The target is TsaE from Acidimicrobiales, a protein involved in making the tRNA modification threonylcarbamoyladenosine. The binding site is a largely hydrophobic patch of strands, bordered by loops that carry several acidic residues.

Target sequence: MTSPELVLQTAGADQTRALAGAIAPLCQPGDMLLLAGDLGAGKTTFAQGFGAGLGITETITSPTFTLVRHYAVSGHPPLRTLLHADVYRLDRLQEIVDLGLGELVDDGGVALVEWGDVAEPVLGEGSLAIALLAAGHDDHRVISVRAAGTTWCTRWTALQAALAPWRAEP

The starting design is a 63-residue minibinder with two helices, the first of which lies across that patch.

Starting sequence: SYLRRRKRELQQRFVEIFFGLFDISVKKEKSEAEKAERDRLLAEYREVQRQIREVEEEMRRLQ

Structure prediction before any mutation:
């Protein structure tokens, strides 16, 4: 069986935030979500919705010039931390790998990594790839989701159900 | 019409390349063919991103 894939549509930032928030509670410690898209495609909006889905009340902003920003998670055990990284250079992604981002997520963390300049990260079995593309209208997006590894295979049905409101129409 | 169609084609290729890189990256061991394909996809990813920016810039000039 090939890697599963979902294609969703959102009509604005509020829907993109709601979609991201629906994914967040399905995550487990050690999960890494790779987020790709053009500049202005809604990556920070996605991160804001994802954080809200974990009950984070702090303002989530792009981690400009920062390797990783940490946000405390409460109310969603066993998750303790959201790590939000914006890696827009090849050498910076390698630095994050070298610093052991995977180790930072092992103690109850989930990582949301904005993939700016492409480099090969070290990925675990709990990885989800998410692509955001602008779709004709200013705020409309097409969002494609692909999972890796066996852990998301067991969660795929729940993910499909959670994202059903945004399923792209035939 | 031409620019919008070209942008959609480039955006589709962007997604295909991103997911192709993802599928390779999740493998514990990579063959030499997979390493070569990864390198090819990385180069193509950079080129597709450049072309999308050029199309978007042209669209803004034409309003």
């Amino acid at each position: 069986m090939t890697s599963p894939e979902l294609v969703l549509q959102t009509a604005g930032a509020d829907q993109t935030r709601a979609l991201a928030g629906a994914i967040a509670p399905l995550c487990q410690p050690g999960d890494m979500l790779l987020l790709a898209g053009d500049l202005g495609a809604g990556k920070t909006t996605f991160a804001q919705g994802f954080g809200a889905g974990l009950g984070i009340t702090e303002t989530i902003t792009s981690p400009t010039f920062t390797l990783v920003r940490h946000y405390a998670v409460s109310g969603h055990p066993p998750l303790r931390t959201l790590l939000h990284a914006d890696v827009y250079r090849l050498d910076r992604l390698q630095e994050i790998v070298d610093l052991g981002l995977g180790e930072l997520v092992d103690d109850g963390g989930v990582a949301l990594v904005e993939w700016g300049d492409v480099a090969e990260p070290v990925l675990g079995e709990g990885s989800l790839a998410i692509a955001l593309l602008a779709a004709g209208h200013d705020d409309h997006r097409v969002i494609s989701v692909r999972a890796a590894g066996t852990t998301w295979c067991t969660r795929w049905t729940a993910l499909q159900a959670a994202l059903a409101p945004w399923r792209a129409e035939p | 019409s031409y620019l919008r169609r070209r942008k959609r084609e480039l955006q589709q290729r962007f997604v295909e390349i991103f997911f192709g890189l993802f599928d390779i990256s999740v493998k514990k061991e990579k063959s030499e063919a997979e390493k070569a394909e990864r390198d090819r996809l990385l180069a193509e990813y950079r080129e597709v991103q450049r072309q999308i920016r050029e199309v978007e810039e042209e669209m803004r000039r034409l309003q």

Every structure and every change in binding described here comes from computation, not from measurement. Each mutant carries one edit to the binder and is compared with the working design, the best one so far.

## Mutant 1: V26K

Would the V26K mutant be expected to bind better or worse than the starting design?

Result: Far worse, by prediction. V26, on binder helix 1, rests against the target's L123 and A148. With lysine there, the binder cannot be placed reliably, so its new contacts are unknown. A long, charged side chain probably fits poorly between these nonpolar neighbours. V26 stays.

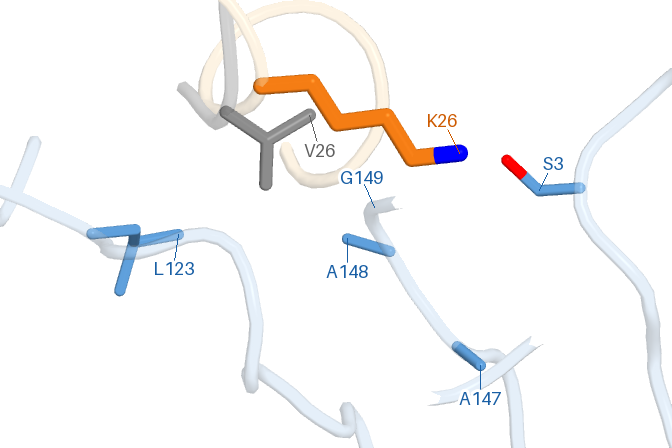
V26K laid onto the earlier design's pose, with the old side chain in gray, the new one in orange and target residues, including L123, A147 and A148, in blue. In every panel, a dashed line is a polar contact in that particular model; the discussion ignores those that don't recur across predictions.

## Mutant 2: D23T

Is it correct to say that D23T outperforms the working design in predicted binding?

Result: No, it underperforms. D23 on helix 1 forms a salt bridge with target R146. Threonine finds no lasting partner, and binder F19 also loses contact with target E5. Removing the negative charge beside the arginine is the likely cost, and D23 is kept.

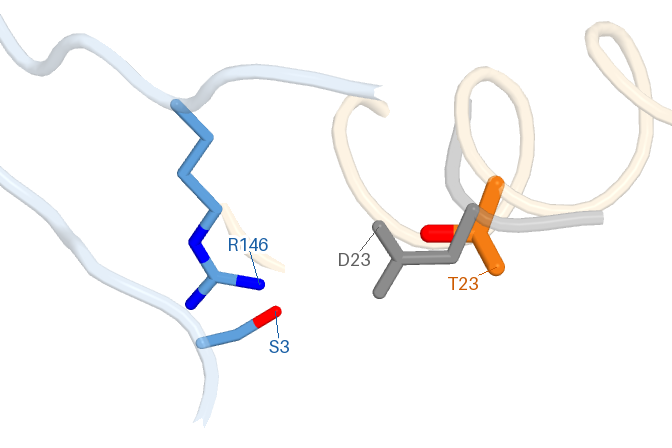
D23T beside target S3 and R146.

## Mutant 3: S25V

Is S25V a neutral edit as far as binding goes?

Result: No, it is predicted to be detrimental. S25 on helix 1 lies against target L123. The valine mutant has no dependable placement on the target, so contacts cannot explain the loss. One possibility is that valine, which branches next to the backbone, is an awkward shape here. The edit is dropped.

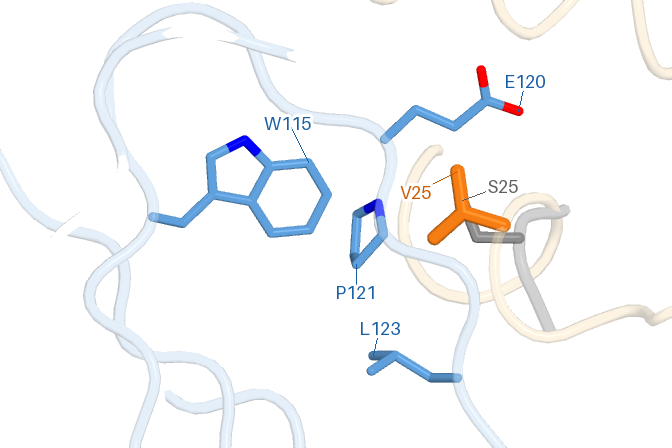
S25V with target W115, E120, P121 and L123.

## Mutant 4: R38N

Judge the R38N mutant: does predicted binding drop?

Result: No, it holds steady. R38, on binder helix 2, leans on target E120 and forms a salt bridge with it, while the shorter, neutral asparagine only grazes that residue. This charge pair apparently adds little, perhaps because binder K30 also pairs with E120. With no gain, R38 remains.

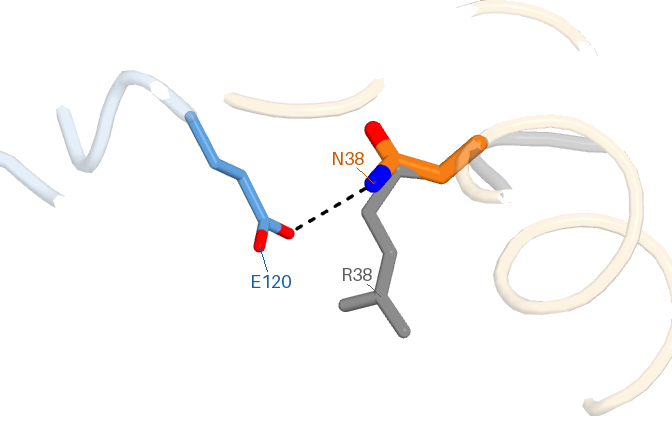
R38N near target E120.

## Mutant 5: F18I

Is binding impaired by F18I?

Result: No, it is preserved in the prediction. F18 on helix 1 touches target L34, A36, W115, A129, I130 and A131. Isoleucine keeps only A36 and W115, so the contacts alone would suggest a loss. A compact hydrophobic side chain seems able to suffice in this design, but it brings no advantage and F18 is retained.

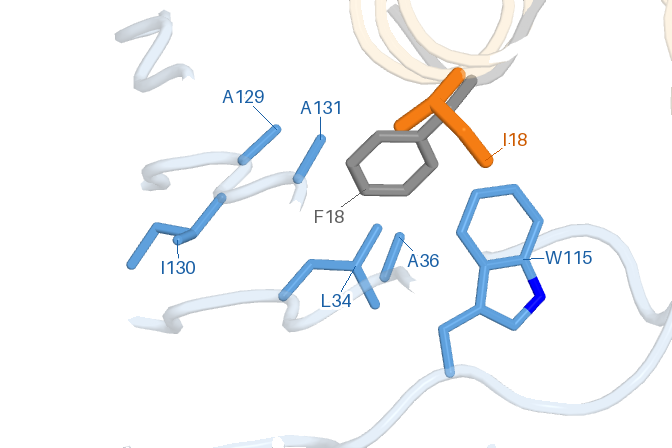
F18I among target L34, A36, W115, A129, I130 and A131.

## Mutant 6: I17V

Would the I17V mutant bind the target better or worse than the working design?

Result: Far better, as computed. Neither isoleucine nor valine at this helix 1 position holds a contact with the target. The differences appear on helix 2, where binder Y45 and R46 gain hydrogen bonds to the backbone of target G116 and D117, respectively. The smaller side chain may let the helices settle differently and bring helix 2 closer to that loop. This mutant becomes the working design.

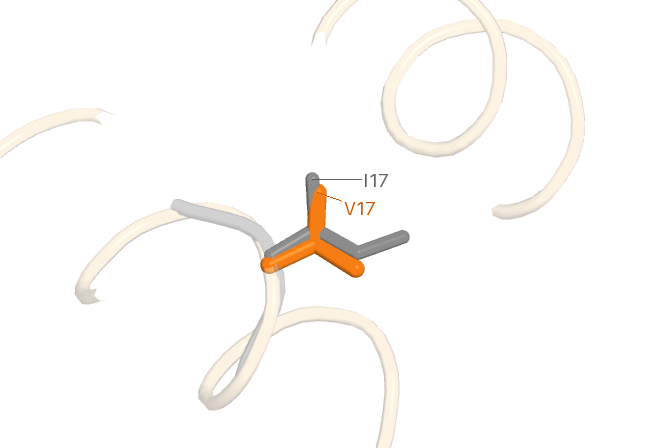
I17V, with no target residue close enough to be drawn.

## Mutant 7: L42F

Is it correct to say that L42F outperforms the working design, which now carries V17?

Result: No, predicted binding is on par. L42 on helix 2 touches target A119, and phenylalanine reaches V118 as well. The extra nonpolar contact along this loop seems to be worth little, and the edit is not carried forward.

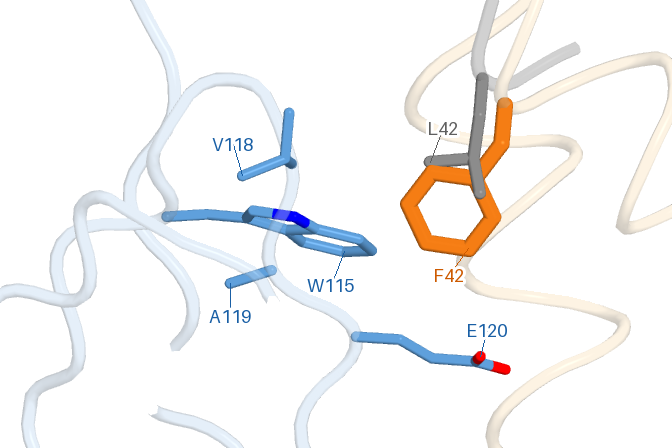
L42F alongside target W115, V118, A119 and E120.

## Mutant 8: Q11I

Does Q11I count as a neutral edit for predicted binding?

Result: No, it is strongly detrimental. Q11 on helix 1 sits against target L133 and hydrogen-bonds to the backbone of target A134. Isoleucine maintains the L133 contact, but its side chain cannot form a hydrogen bond. That bond probably helps anchor this end of the helix, and Q11 stays.

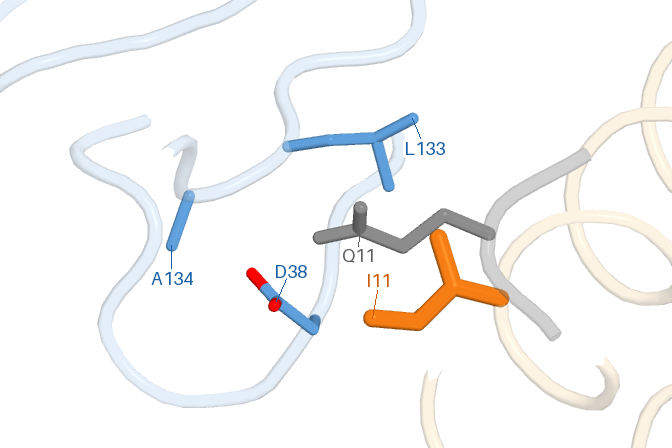
Q11I with target D38, L133 and A134.

## Mutant 9: R38M

Consider the R38M mutant: does binding to the target drop?

Result: No, it is expected to hold steady. Methionine still lies against target E120 but gives up the salt bridge, and binder L21 loses its contact with target W115. As with asparagine, the charge at position 38 looks dispensable. The working design is unchanged.

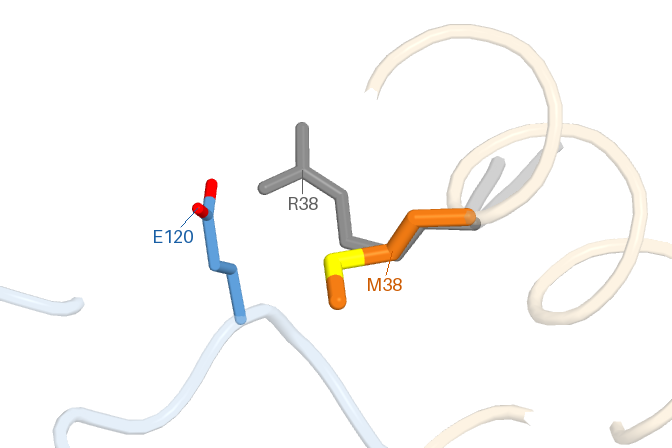
R38M next to target E120.

## Mutant 10: V15I

Is predicted binding impaired by V15I?

Result: Yes, severely. In the working design, V15 on helix 1 only brushes target A131, L133 and S144. Isoleucine presses on L133, and binder S25 gains a hydrogen bond to target E120. However, binder Q11 loses its bond to target A134, while binder F14 and F19 lose touch with target L133 and V145, respectively. The added bulk plausibly nudges the helix off the strands, so V15 is kept.

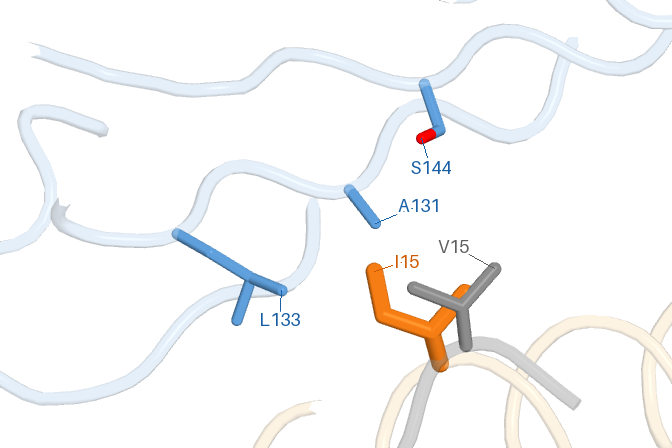
V15I facing target A131, L133 and S144.

## Mutant 11: F18E

Would the F18E mutant be predicted to bind better or worse than the working design?

Result: Far worse. Binder F18 fills a hydrophobic area that includes target L34, A36 and W115, and no trustworthy arrangement of the complex emerges with glutamate in its place. Burying a charge there is probably costly in a way that burying isoleucine is not. The edit is discarded.

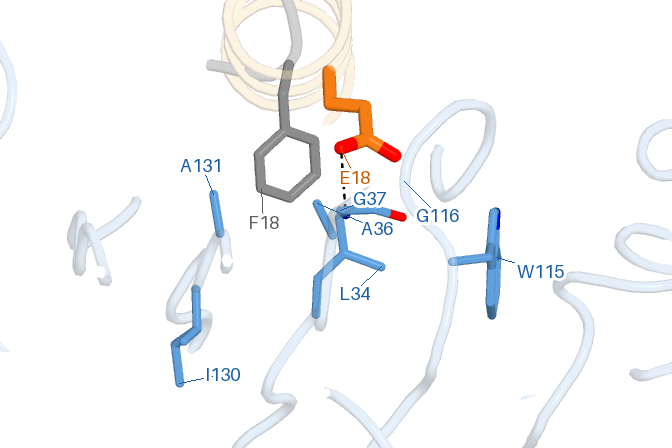
F18E with nearby target residues, including L34, A36, W115 and I130.

## Mutant 12: D23E

Is it fair to say that D23E outperforms the working design?

Result: No, it is predicted to underperform by a wide margin. Binder D23 both touches target R146 and forms a salt bridge with it. Glutamate has the same charge but is one carbon longer, and it hydrogen-bonds to target S3 instead. Taken with D23T, this suggests that the position needs a negative charge at just the reach of aspartate. D23 stays.

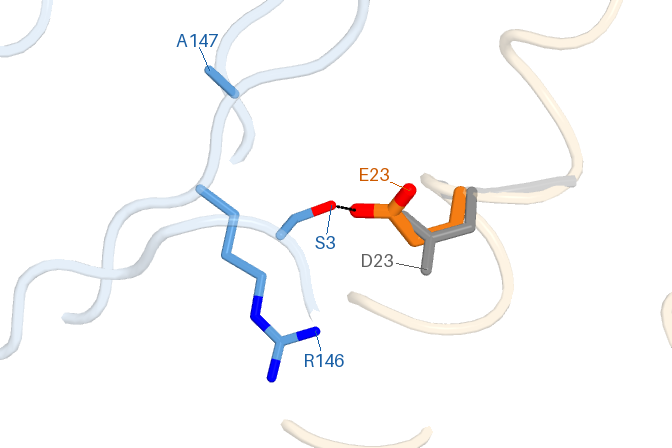
D23E near target S3, R146 and A147.

## Mutant 13: S25F

Is S25F neutral as far as modelled binding goes?

Result: No, it is beneficial. Where binder S25 meets only target L123, phenylalanine spreads over W115, E120, P121 and L123. Binder L42 loses its contact with target A119, and binder Y45 its hydrogen bond to target G116, but the new packing appears to outweigh both. A broad, flat ring can presumably cover this loop in a way that serine and valine cannot. S25F joins I17V in the working design.

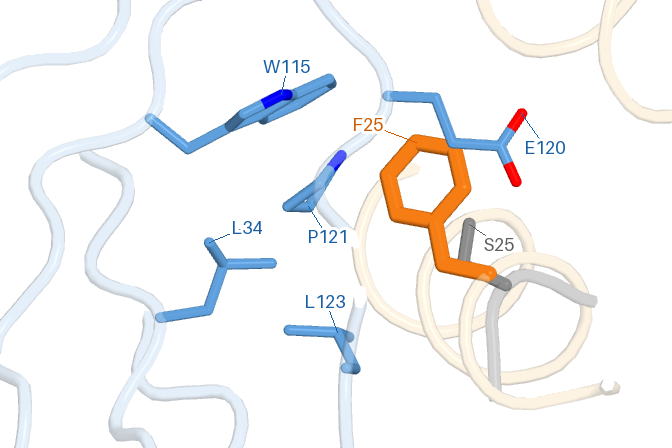
S25F with target L34, W115, E120, P121 and L123.

## Mutant 14: R46I

Judge the R46I mutant: does computed binding fall?

Result: No, it stays about level. R46 on helix 2 lies against target D117, forming a salt bridge with it and a hydrogen bond to its backbone. Isoleucine touches target V118 instead, and binder Y45 gains a contact with target G116. The new packing may offset the lost polar bonds. R46 is retained.

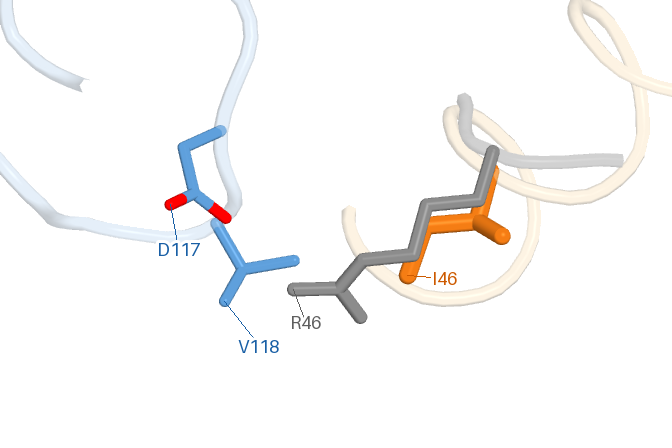
R46I beside target D117 and V118.

## Mutant 15: F18M

Does F18M impair binding?

Result: Yes, predicted binding is impaired. Methionine keeps the contacts of binder F18 with target L34, A36 and A129 but loses W115, I130 and A131. The tolerated isoleucine keeps W115 and is less flexible, and either difference could matter, although that edit belongs to an earlier working design. F18 stays.

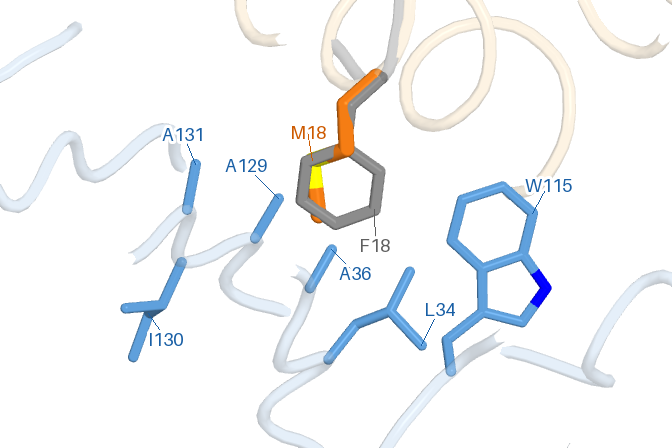
F18M amid target L34, A36, W115, A129, I130 and A131.

## Mutant 16: F22W

Would the F22W mutant bind better or worse than the working design?

Result: Much worse, according to the prediction. F22 on helix 1 nestles among target L123, S127 to A129 and R146 to A148. Tryptophan keeps most of these, losing A147 and adding target L34. Elsewhere, binder V26 parts from target L123, and binder R46 loses its salt bridge with target D117. The larger ring probably overfills the space and shifts the binder, so F22 is kept.

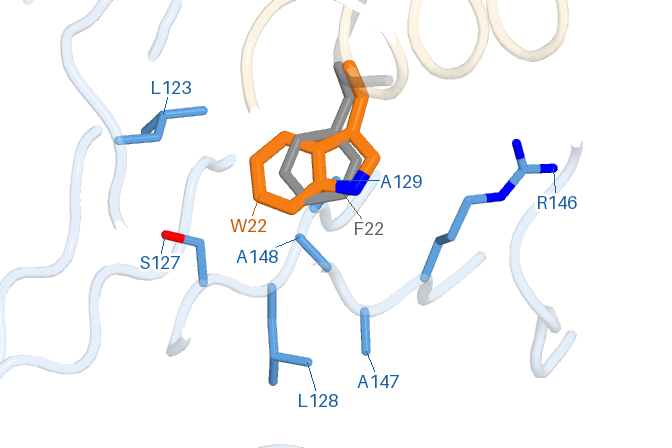
F22W with target L123, S127 to A129 and R146 to A148.

## Mutant 17: Q11W

Is it correct to expect Q11W to outperform the working design?

Result: No, it underperforms in predicted binding. Tryptophan at binder position 11 touches target D38 as well as L133, but the hydrogen bond to the backbone of target A134 is gone. Both replacements of Q11 lose this bond and both fare worse, which supports the idea that it matters. The edit is dropped.

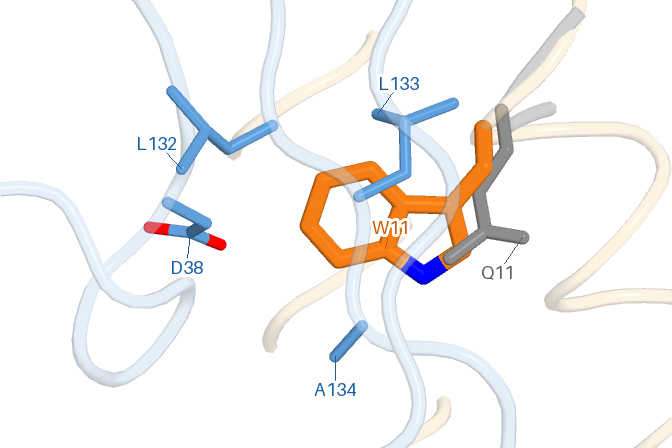
Q11W near target D38, L132, L133 and A134.

## Mutant 18: L21Q

Is L21Q a neutral edit for binding?

Result: No, it is computed to be detrimental. L21 on helix 1 rests on target W115. Glutamine does too, and binder R38 even gains packing against target E120, so the contacts do not account for the decline. A polar amide may simply be a poorer partner than leucine for the tryptophan ring. L21 remains.

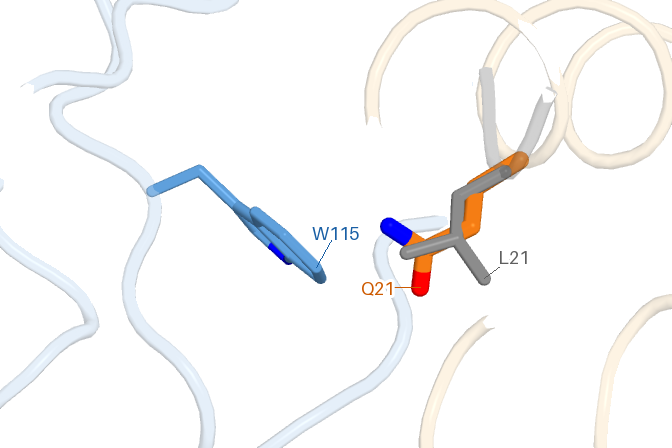
L21Q beside target W115.

## Mutant 19: F19N

Weigh up the F19N mutant: does predicted binding drop?

Result: Yes, it drops sharply. F19 on helix 1 covers target E5, A129, S144, V145 and R146. Asparagine hydrogen-bonds to E5 and still touches R146, but loses the rest. The new bond seems a poor exchange for a ring lying across the strands, and F19 stays.

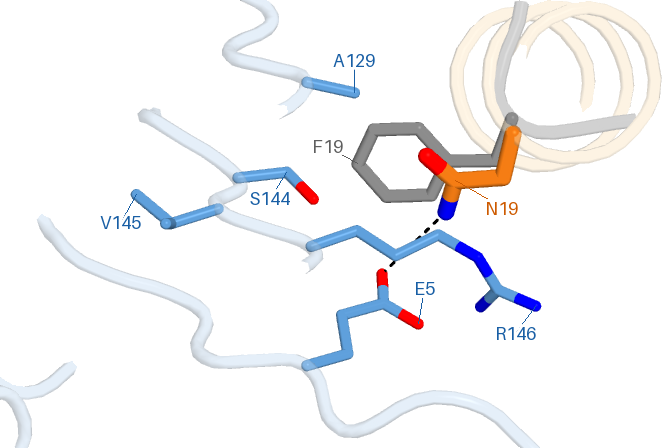
F19N with target E5, A129, S144, V145 and R146.

## What the target wants from a binder

The best design overall carries I17V and S25F. It is predicted to bind far better than the starting design, and its interface is modelled with confidence.

Final sequence: SYLRRRKRELQQRFVEVFFGLFDIFVKKEKSEAEKAERDRLLAEYREVQRQIREVEEEMRRLQ

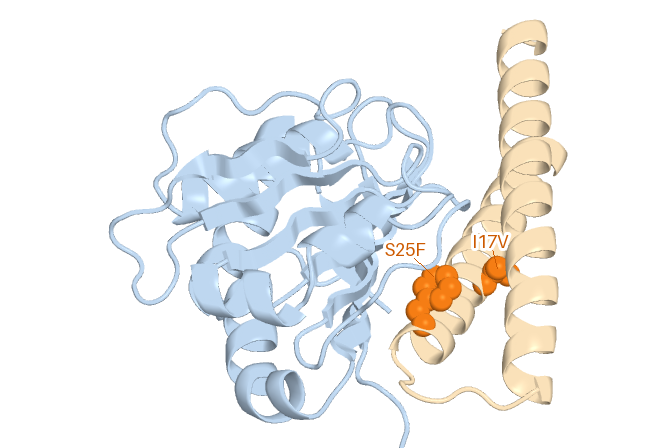
The whole final complex, with the target in pale blue, the binder in pale orange and the side chains changed by I17V and S25F as orange spheres.

The predictions favor a hydrophobic face on binder helix 1, formed by F18, F19, L21, F22, F25 and V26. F14 also touches the target, though no edit tests it. Shape appears to count alongside hydrophobicity: phenylalanine does better than tryptophan at 22, methionine at 18, and serine or valine at 25, while isoleucine is tolerated at 18 in the starting design. Charged or polar side chains are best avoided at 18, 19, 21 and 26.

Beside that face, the predictions favor two precisely placed polar residues: glutamine at binder position 11 for the backbone of target A134, and aspartate at 23 for target R146. They also prefer valine to the bulkier isoleucine at binder positions 15 and 17, even though these make little or no contact with the target.

Helix 2 is more forgiving where it is tested. Giving up the salt bridge of binder R38 or R46, or enlarging L42, leaves predicted binding about the same, so the closest attention belongs to how helix 1 fits the target's strands and the neighbouring loop.